The target is CRISPR-associated endoribonuclease Cas2.

Target sequence: MKKQLTYNYAFVFYDVNEKRVQKVFKICKKYLSHFQFSVFRGEITPSKLIELKTELNKIINKNEDFICIIKLMNDNVFGEEILGKRDEVTGEDLII

Starting binder sequence: PPPTPYERDIMGQAARQSRRLVRRRGGERDPEVRRILRAIRNAPSLRAAILGLADIMAALRRLQ

All structures and binding effects here are model predictions, and experiments might show something different.

## Candidate 1: E7R

The starting binder is our first baseline. Its Glu7, in helix 1, only grazes target Val77. E7R is expected to lower affinity sharply. The variant has no reliable bound pose, and so slight a contact does not explain the loss, though the charge reversal may matter.

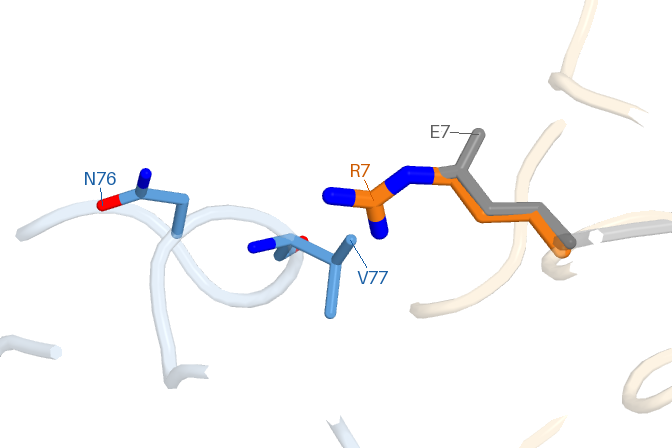
E7R overlaid on the baseline pose near target Asn76 and Val77, with the old side chain gray, the new one orange and target residues blue. Throughout, dashed lines are the polar contacts of just the one model drawn; only those that persist from model to model count as bonds in the text.

## Candidate 2: M57N

Binder Met57, in helix 3, rests against target Phe13, Tyr14 and Ser38. With M57N in place, predicted binding falls steeply. No convincing complex emerges, probably because short, polar asparagine cannot cover this largely aromatic patch as methionine does.

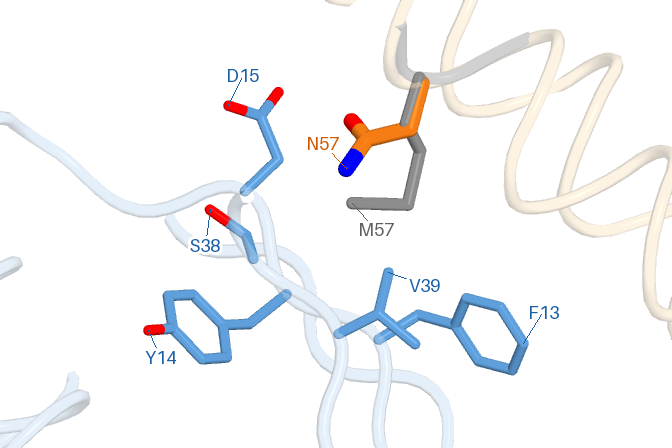
M57N overlaid on the baseline pose near target Phe13, Tyr14 and Ser38.

## Candidate 3: R25I/R47M

Binder Arg25, in helix 1, forms a salt bridge with target Asp15, while Arg47, in helix 3, lies against target Phe78 and hydrogen-bonds to its backbone. The R25I/R47M variant is predicted to bind less tightly than the baseline. Its placement is uncertain. Losing either polar interaction could be responsible.

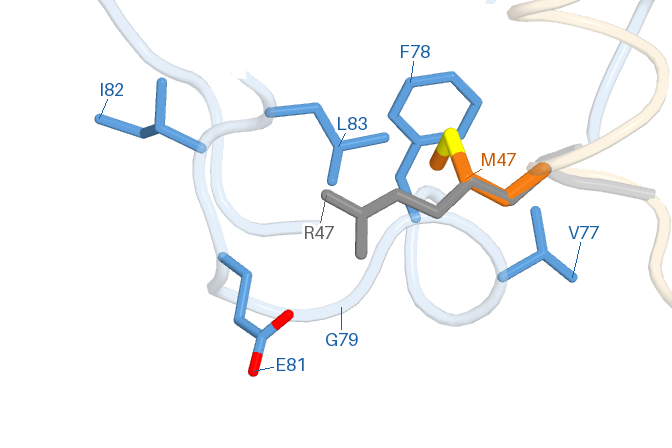
R47M overlaid on the baseline pose near target Val77, Phe78 and Glu81.

## Candidate 4: Y6L

Binder Tyr6, early in helix 1, touches target Met73 and hydrogen-bonds to the backbone there and at Lys71. Given Y6L, the binder is expected to bind less strongly. Its new contacts cannot be assigned reliably, but leucine lacks both the ring and the hydroxyl that plausibly anchor this end of the helix.

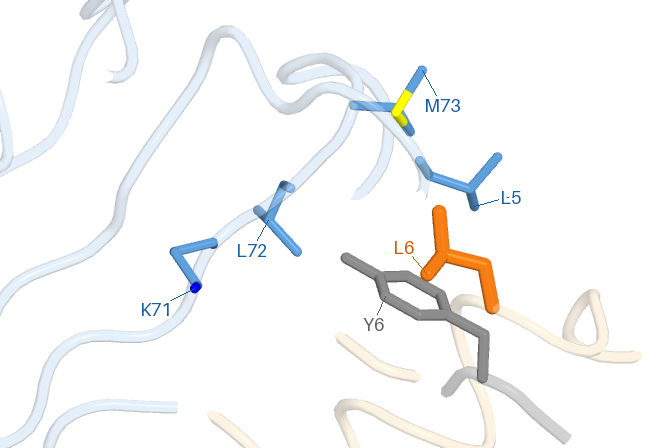
Y6L beside target Lys71, Leu72 and Met73.

## Candidate 5: R24Y

Binder Arg24, in helix 1, meets the target through a salt bridge to Asp15, a hydrogen bond to the Glu64 backbone, and packing against Asp65 and Phe66. R24Y is expected to reduce affinity greatly. No dependable pose results. A rigid, neutral ring probably suits this acidic loop less well than a flexible, positive side chain.

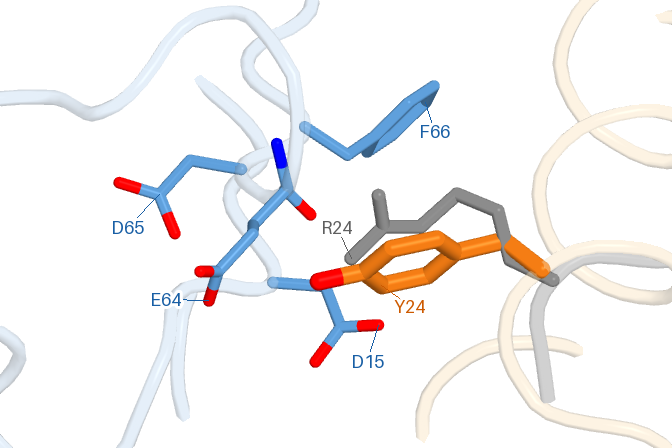
R24Y overlaid on the baseline pose near target Asp15, Glu64, Asp65 and Phe66.

## Candidate 6: E7V/R24P

This pair replaces binder Glu7, which brushes target Val77, and binder Arg24, which engages target Asp15 and the acidic loop. With E7V/R24P in place, modelled binding drops sharply. The complex is poorly defined. Proline removes the arginine side chain and may distort helix 1, although E7V could also contribute.

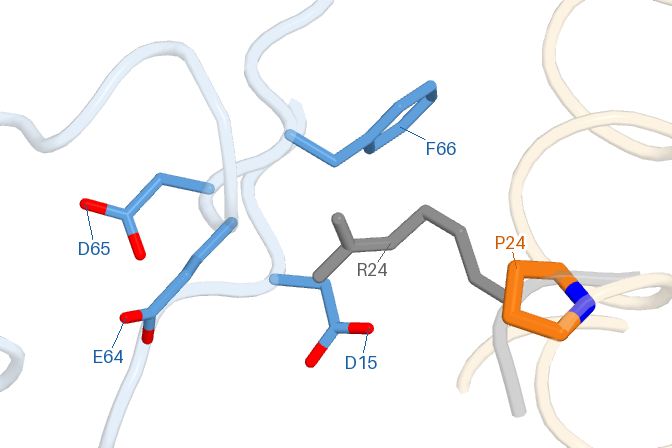
R24P overlaid on the baseline pose near target Asp15, Glu64, Asp65 and Phe66.

## Candidate 7: L21V

Binder Leu21, in helix 1, sits against target Asp15 and Phe66. The L21V variant is predicted to bind far more tightly and becomes the baseline.

Val21 touches only target Phe66, and the binder shifts. Its Ile10, Ile50 and Leu51 gain contacts with target Leu72, Phe13 and Phe35, respectively. Meanwhile, binder Tyr6 loses its hydrogen bond to target Lys71, Arg24 its salt bridge to target Asp15, and Arg47 its packing against target Phe78. The smaller side chain may let the helices settle into hydrophobic contacts that outweigh these losses.

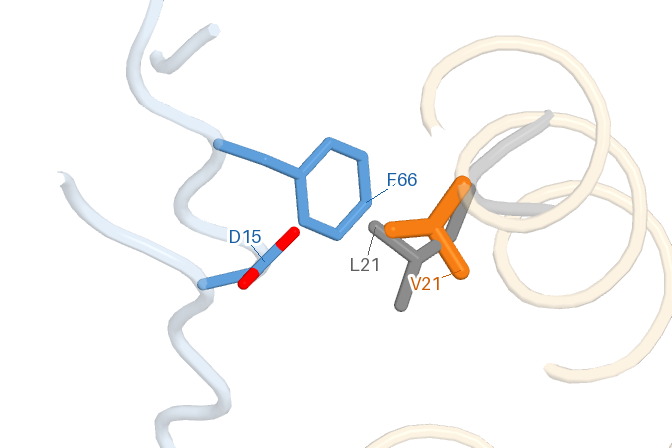
L21V near target Asp15 and Phe66, with the old binder overlaid on the new pose.

## Candidate 8: L46M/R61H

At opposite ends of binder helix 3, Leu46 scarcely reaches target Leu72 and Arg61 leans on target Phe37. Given L46M/R61H, the binder is expected to bind more strongly, and both mutations carry forward.

Met46 meets target Val77, while His61 stays on target Phe37. The pose shifts, bringing binder Ala58 onto that same ring and taking binder Ile50 off target Phe13. Better packing at either end could explain the gain, so neither mutation can be credited alone.

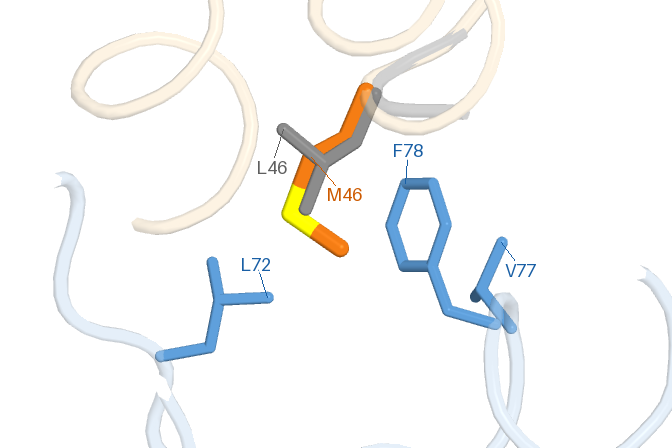
L46M near target Leu72, Val77 and Phe78, with the old binder overlaid on the new pose.

## Candidate 9: D9E

Binder Asp9, in helix 1, has no persistent target contact. D9E is expected to leave affinity about the same, and the baseline stands. Glu9 also stays clear of the target, so lengthening this acidic side chain presumably matters little.

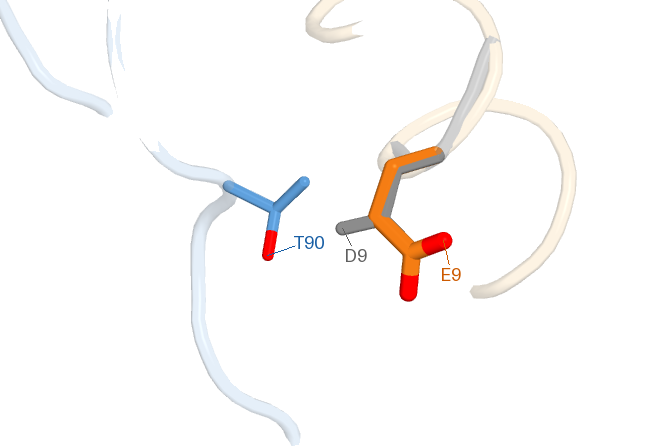
D9E and target Thr90, with the old binder overlaid on the new pose.

## Candidate 10: Y6W

Binder Tyr6 still touches target Met73 and hydrogen-bonds to its backbone. With Y6W in place, predicted binding falls greatly. Trp6 contacts target Met73 and Gly79, and binder Met46 gains target Phe78, but the hydrogen bond is gone. Together with Y6L, this suggests that hydrophobic packing cannot replace the tyrosine hydroxyl.

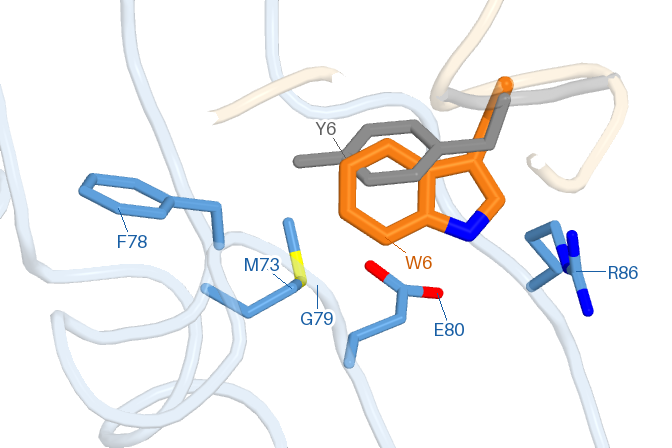
Y6W near target Met73, Phe78 and Gly79, with the old binder overlaid on the new pose.

## Candidate 11: L53K

Binder Leu53, in helix 3, presses against target Phe13. The L53K variant is predicted to bind far less tightly than the baseline. It finds no clear docking position, probably because burying a charge on this nonpolar surface is costly.

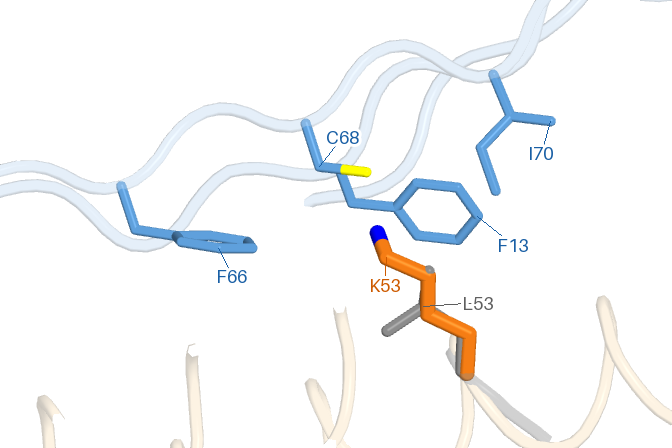
L53K overlaid on the baseline pose near target Phe13, Phe66, Cys68 and Ile70.

## Candidate 12: R41E/L53Y

Binder Arg41, in helix 2, makes no lasting target contact, whereas Leu53 meets target Phe13. Given R41E/L53Y, the binder is expected to bind much less strongly. Its pose is unresolved. Tyrosine may be too bulky or polar here, though the charge reversal in helix 2 could share the blame.

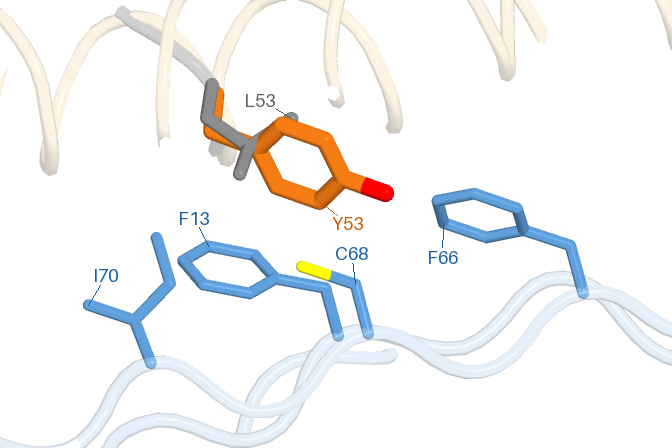
L53Y overlaid on the baseline pose near target Phe13, Phe66, Cys68 and Ile70.

## Candidate 13: I50V/M57E

In binder helix 3, Ile50 contacts target Phe11, Leu72 and Phe78, and Met57 now contacts target Phe13, Tyr14, Asp15, Val39 and Phe66. I50V/M57E is expected to lower affinity severely. No reliable complex appears. Glutamate may be repelled by target Asp15 and valine may leave a gap, but their effects cannot be separated.

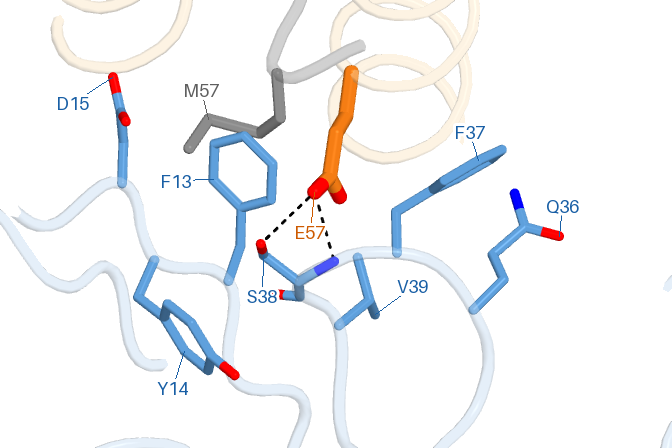
M57E beside target Phe13, Tyr14, Asp15 and Val39.

## Candidate 14: M57R

Here binder Met57 changes alone, at its site among target Phe13, Asp15 and Val39. With M57R in place, computed binding falls steeply. The binder cannot be placed with confidence. Arginine could in principle pair with the aspartate, but its bulk and charge probably fit poorly among the hydrophobic neighbors.

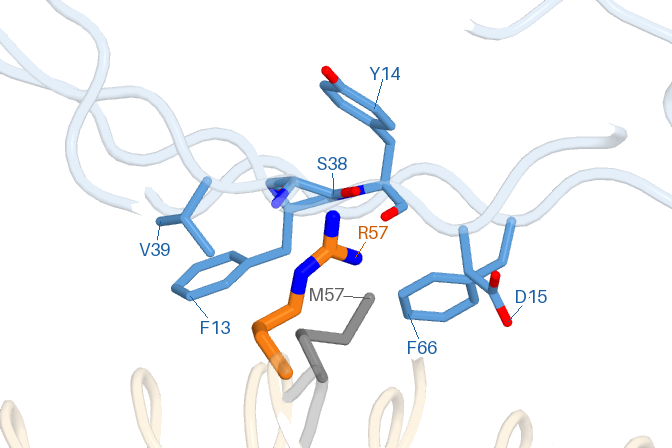
M57R overlaid on the baseline pose near target Phe13, Asp15, Val39 and Phe66.

## Candidate 15: I50W

Binder Ile50 nestles among target Phe11, Leu72 and Phe78. The I50W variant is predicted to bind far less tightly than the baseline. It has no well-defined pose. Tryptophan is also hydrophobic, so the likely problem is fitting its large ring into the available space.

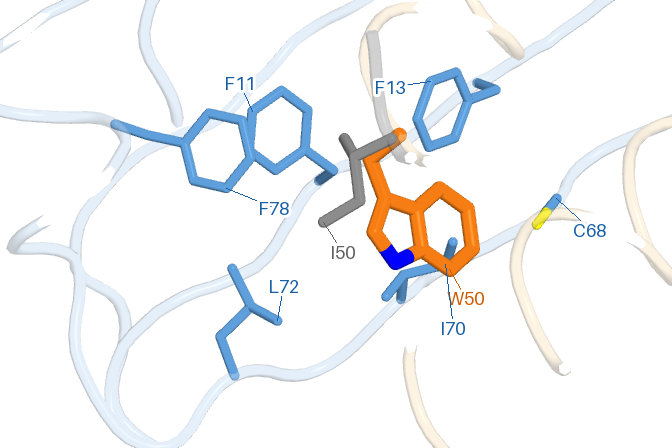
I50W overlaid on the baseline pose near target Phe11, Leu72 and Phe78.

## Candidate 16: G27V

Binder Gly27 lies in the loop after helix 1, without a stable target contact. Given G27V, the binder is expected to bind more strongly, and this becomes the baseline. Val27 has no stable partner on the target either, so contacts do not explain the gain. Replacing flexible glycine may stiffen the loop.

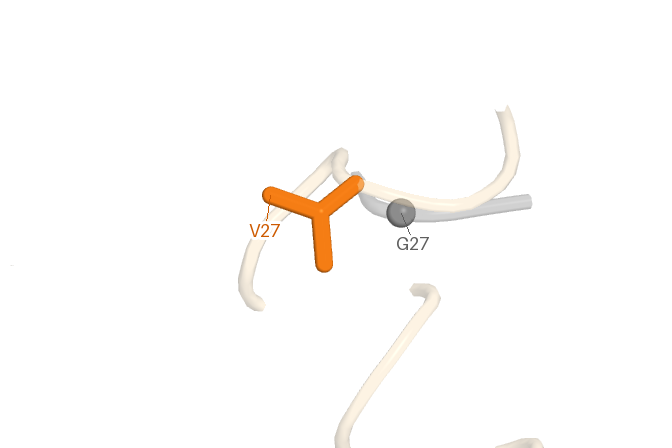
G27V, with no target residue close enough to be drawn.

## Candidate 17: Q17Y

Binder Gln17, in helix 1, touches target Cys68. Q17Y is expected to leave affinity roughly intact and is not carried forward. Tyr17 keeps that contact, and both it and binder Ile50 gain target Ile70. Added contacts need not improve predicted binding.

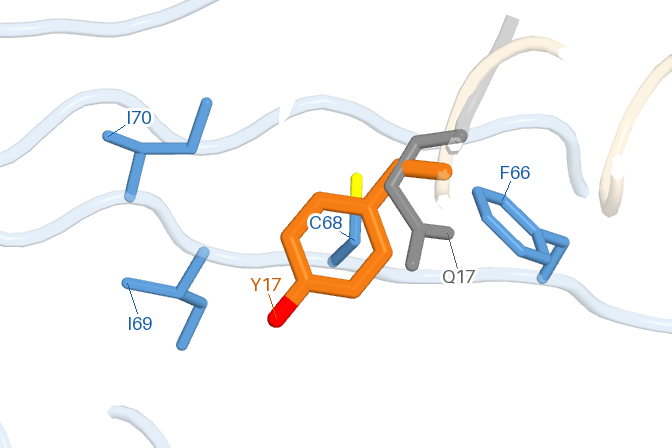
Q17Y beside target Phe66, Cys68 and Ile70.

## Candidate 18: M57Q

Glutamine, similar in length, replaces binder Met57 against target Phe13, Tyr14, Asp15, Val39 and Phe66. With M57Q in place, predicted binding drops sharply.

Gln57 retains target Phe13 and Val39, and touches target Ser38 while hydrogen-bonding to its backbone. The pose shifts, and binder Gln17, Val21 and Arg47 gain target Phe66, Phe13 and Val77, respectively. As with the other replacements here, a polar end seems a poor substitute for methionine's nonpolar packing.

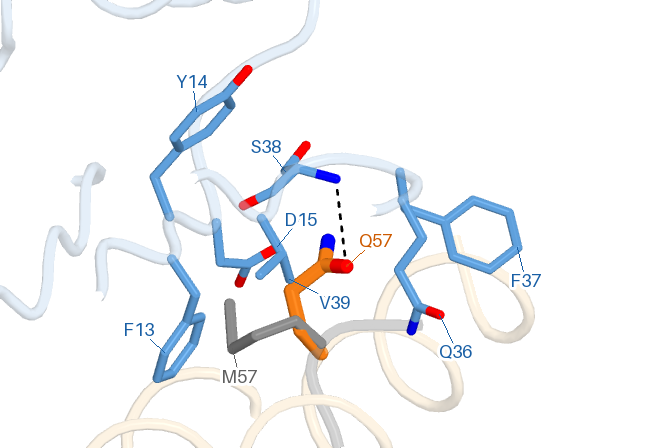
M57Q beside target Phe13, Ser38 and Val39.

## What the target wants

The best design carries L21V/G27V/L46M/R61H. It has a confidently modelled interface and is predicted to bind far better than the start.

Final sequence: PPPTPYERDIMGQAARQSRRVVRRRGVERDPEVRRILRAIRNAPSMRAAILGLADIMAALHRLQ

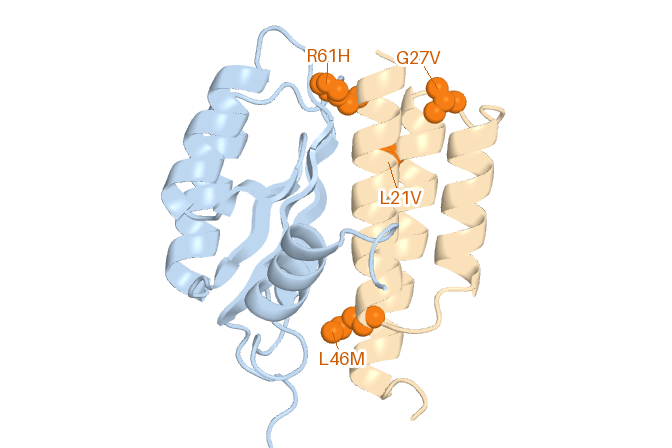
The final complex, with the target pale blue, the binder pale orange and side chains that differ from the start as orange spheres.

The predictions favor a binder that lays well-fitted nonpolar side chains across the target's strands. In binder helix 3, that means isoleucine at 50 against target Phe11 and Leu72, leucine at 53 against target Phe13, and methionine at 57 among target Phe13, Val39 and Phe66. Binder Met46 and His61, favored as a pair, flank this core on target Phe78 and Phe37.

In binder helix 1, they favor tyrosine at 6 to hydrogen-bond with the target's Met73 backbone, compact valine at 21 on target Phe66, and arginine at 24, now bonded to the target's Asp65 backbone. Binder Arg25 keeps its salt bridge to target Asp15, though no candidate isolates its value. Away from the interface, valine is preferred to glycine at 27.

The predictions disfavor polar or charged residues at binder position 57, lysine at 53, tryptophan at 50, arginine at 7, and the tested replacements for Tyr6 and Arg24.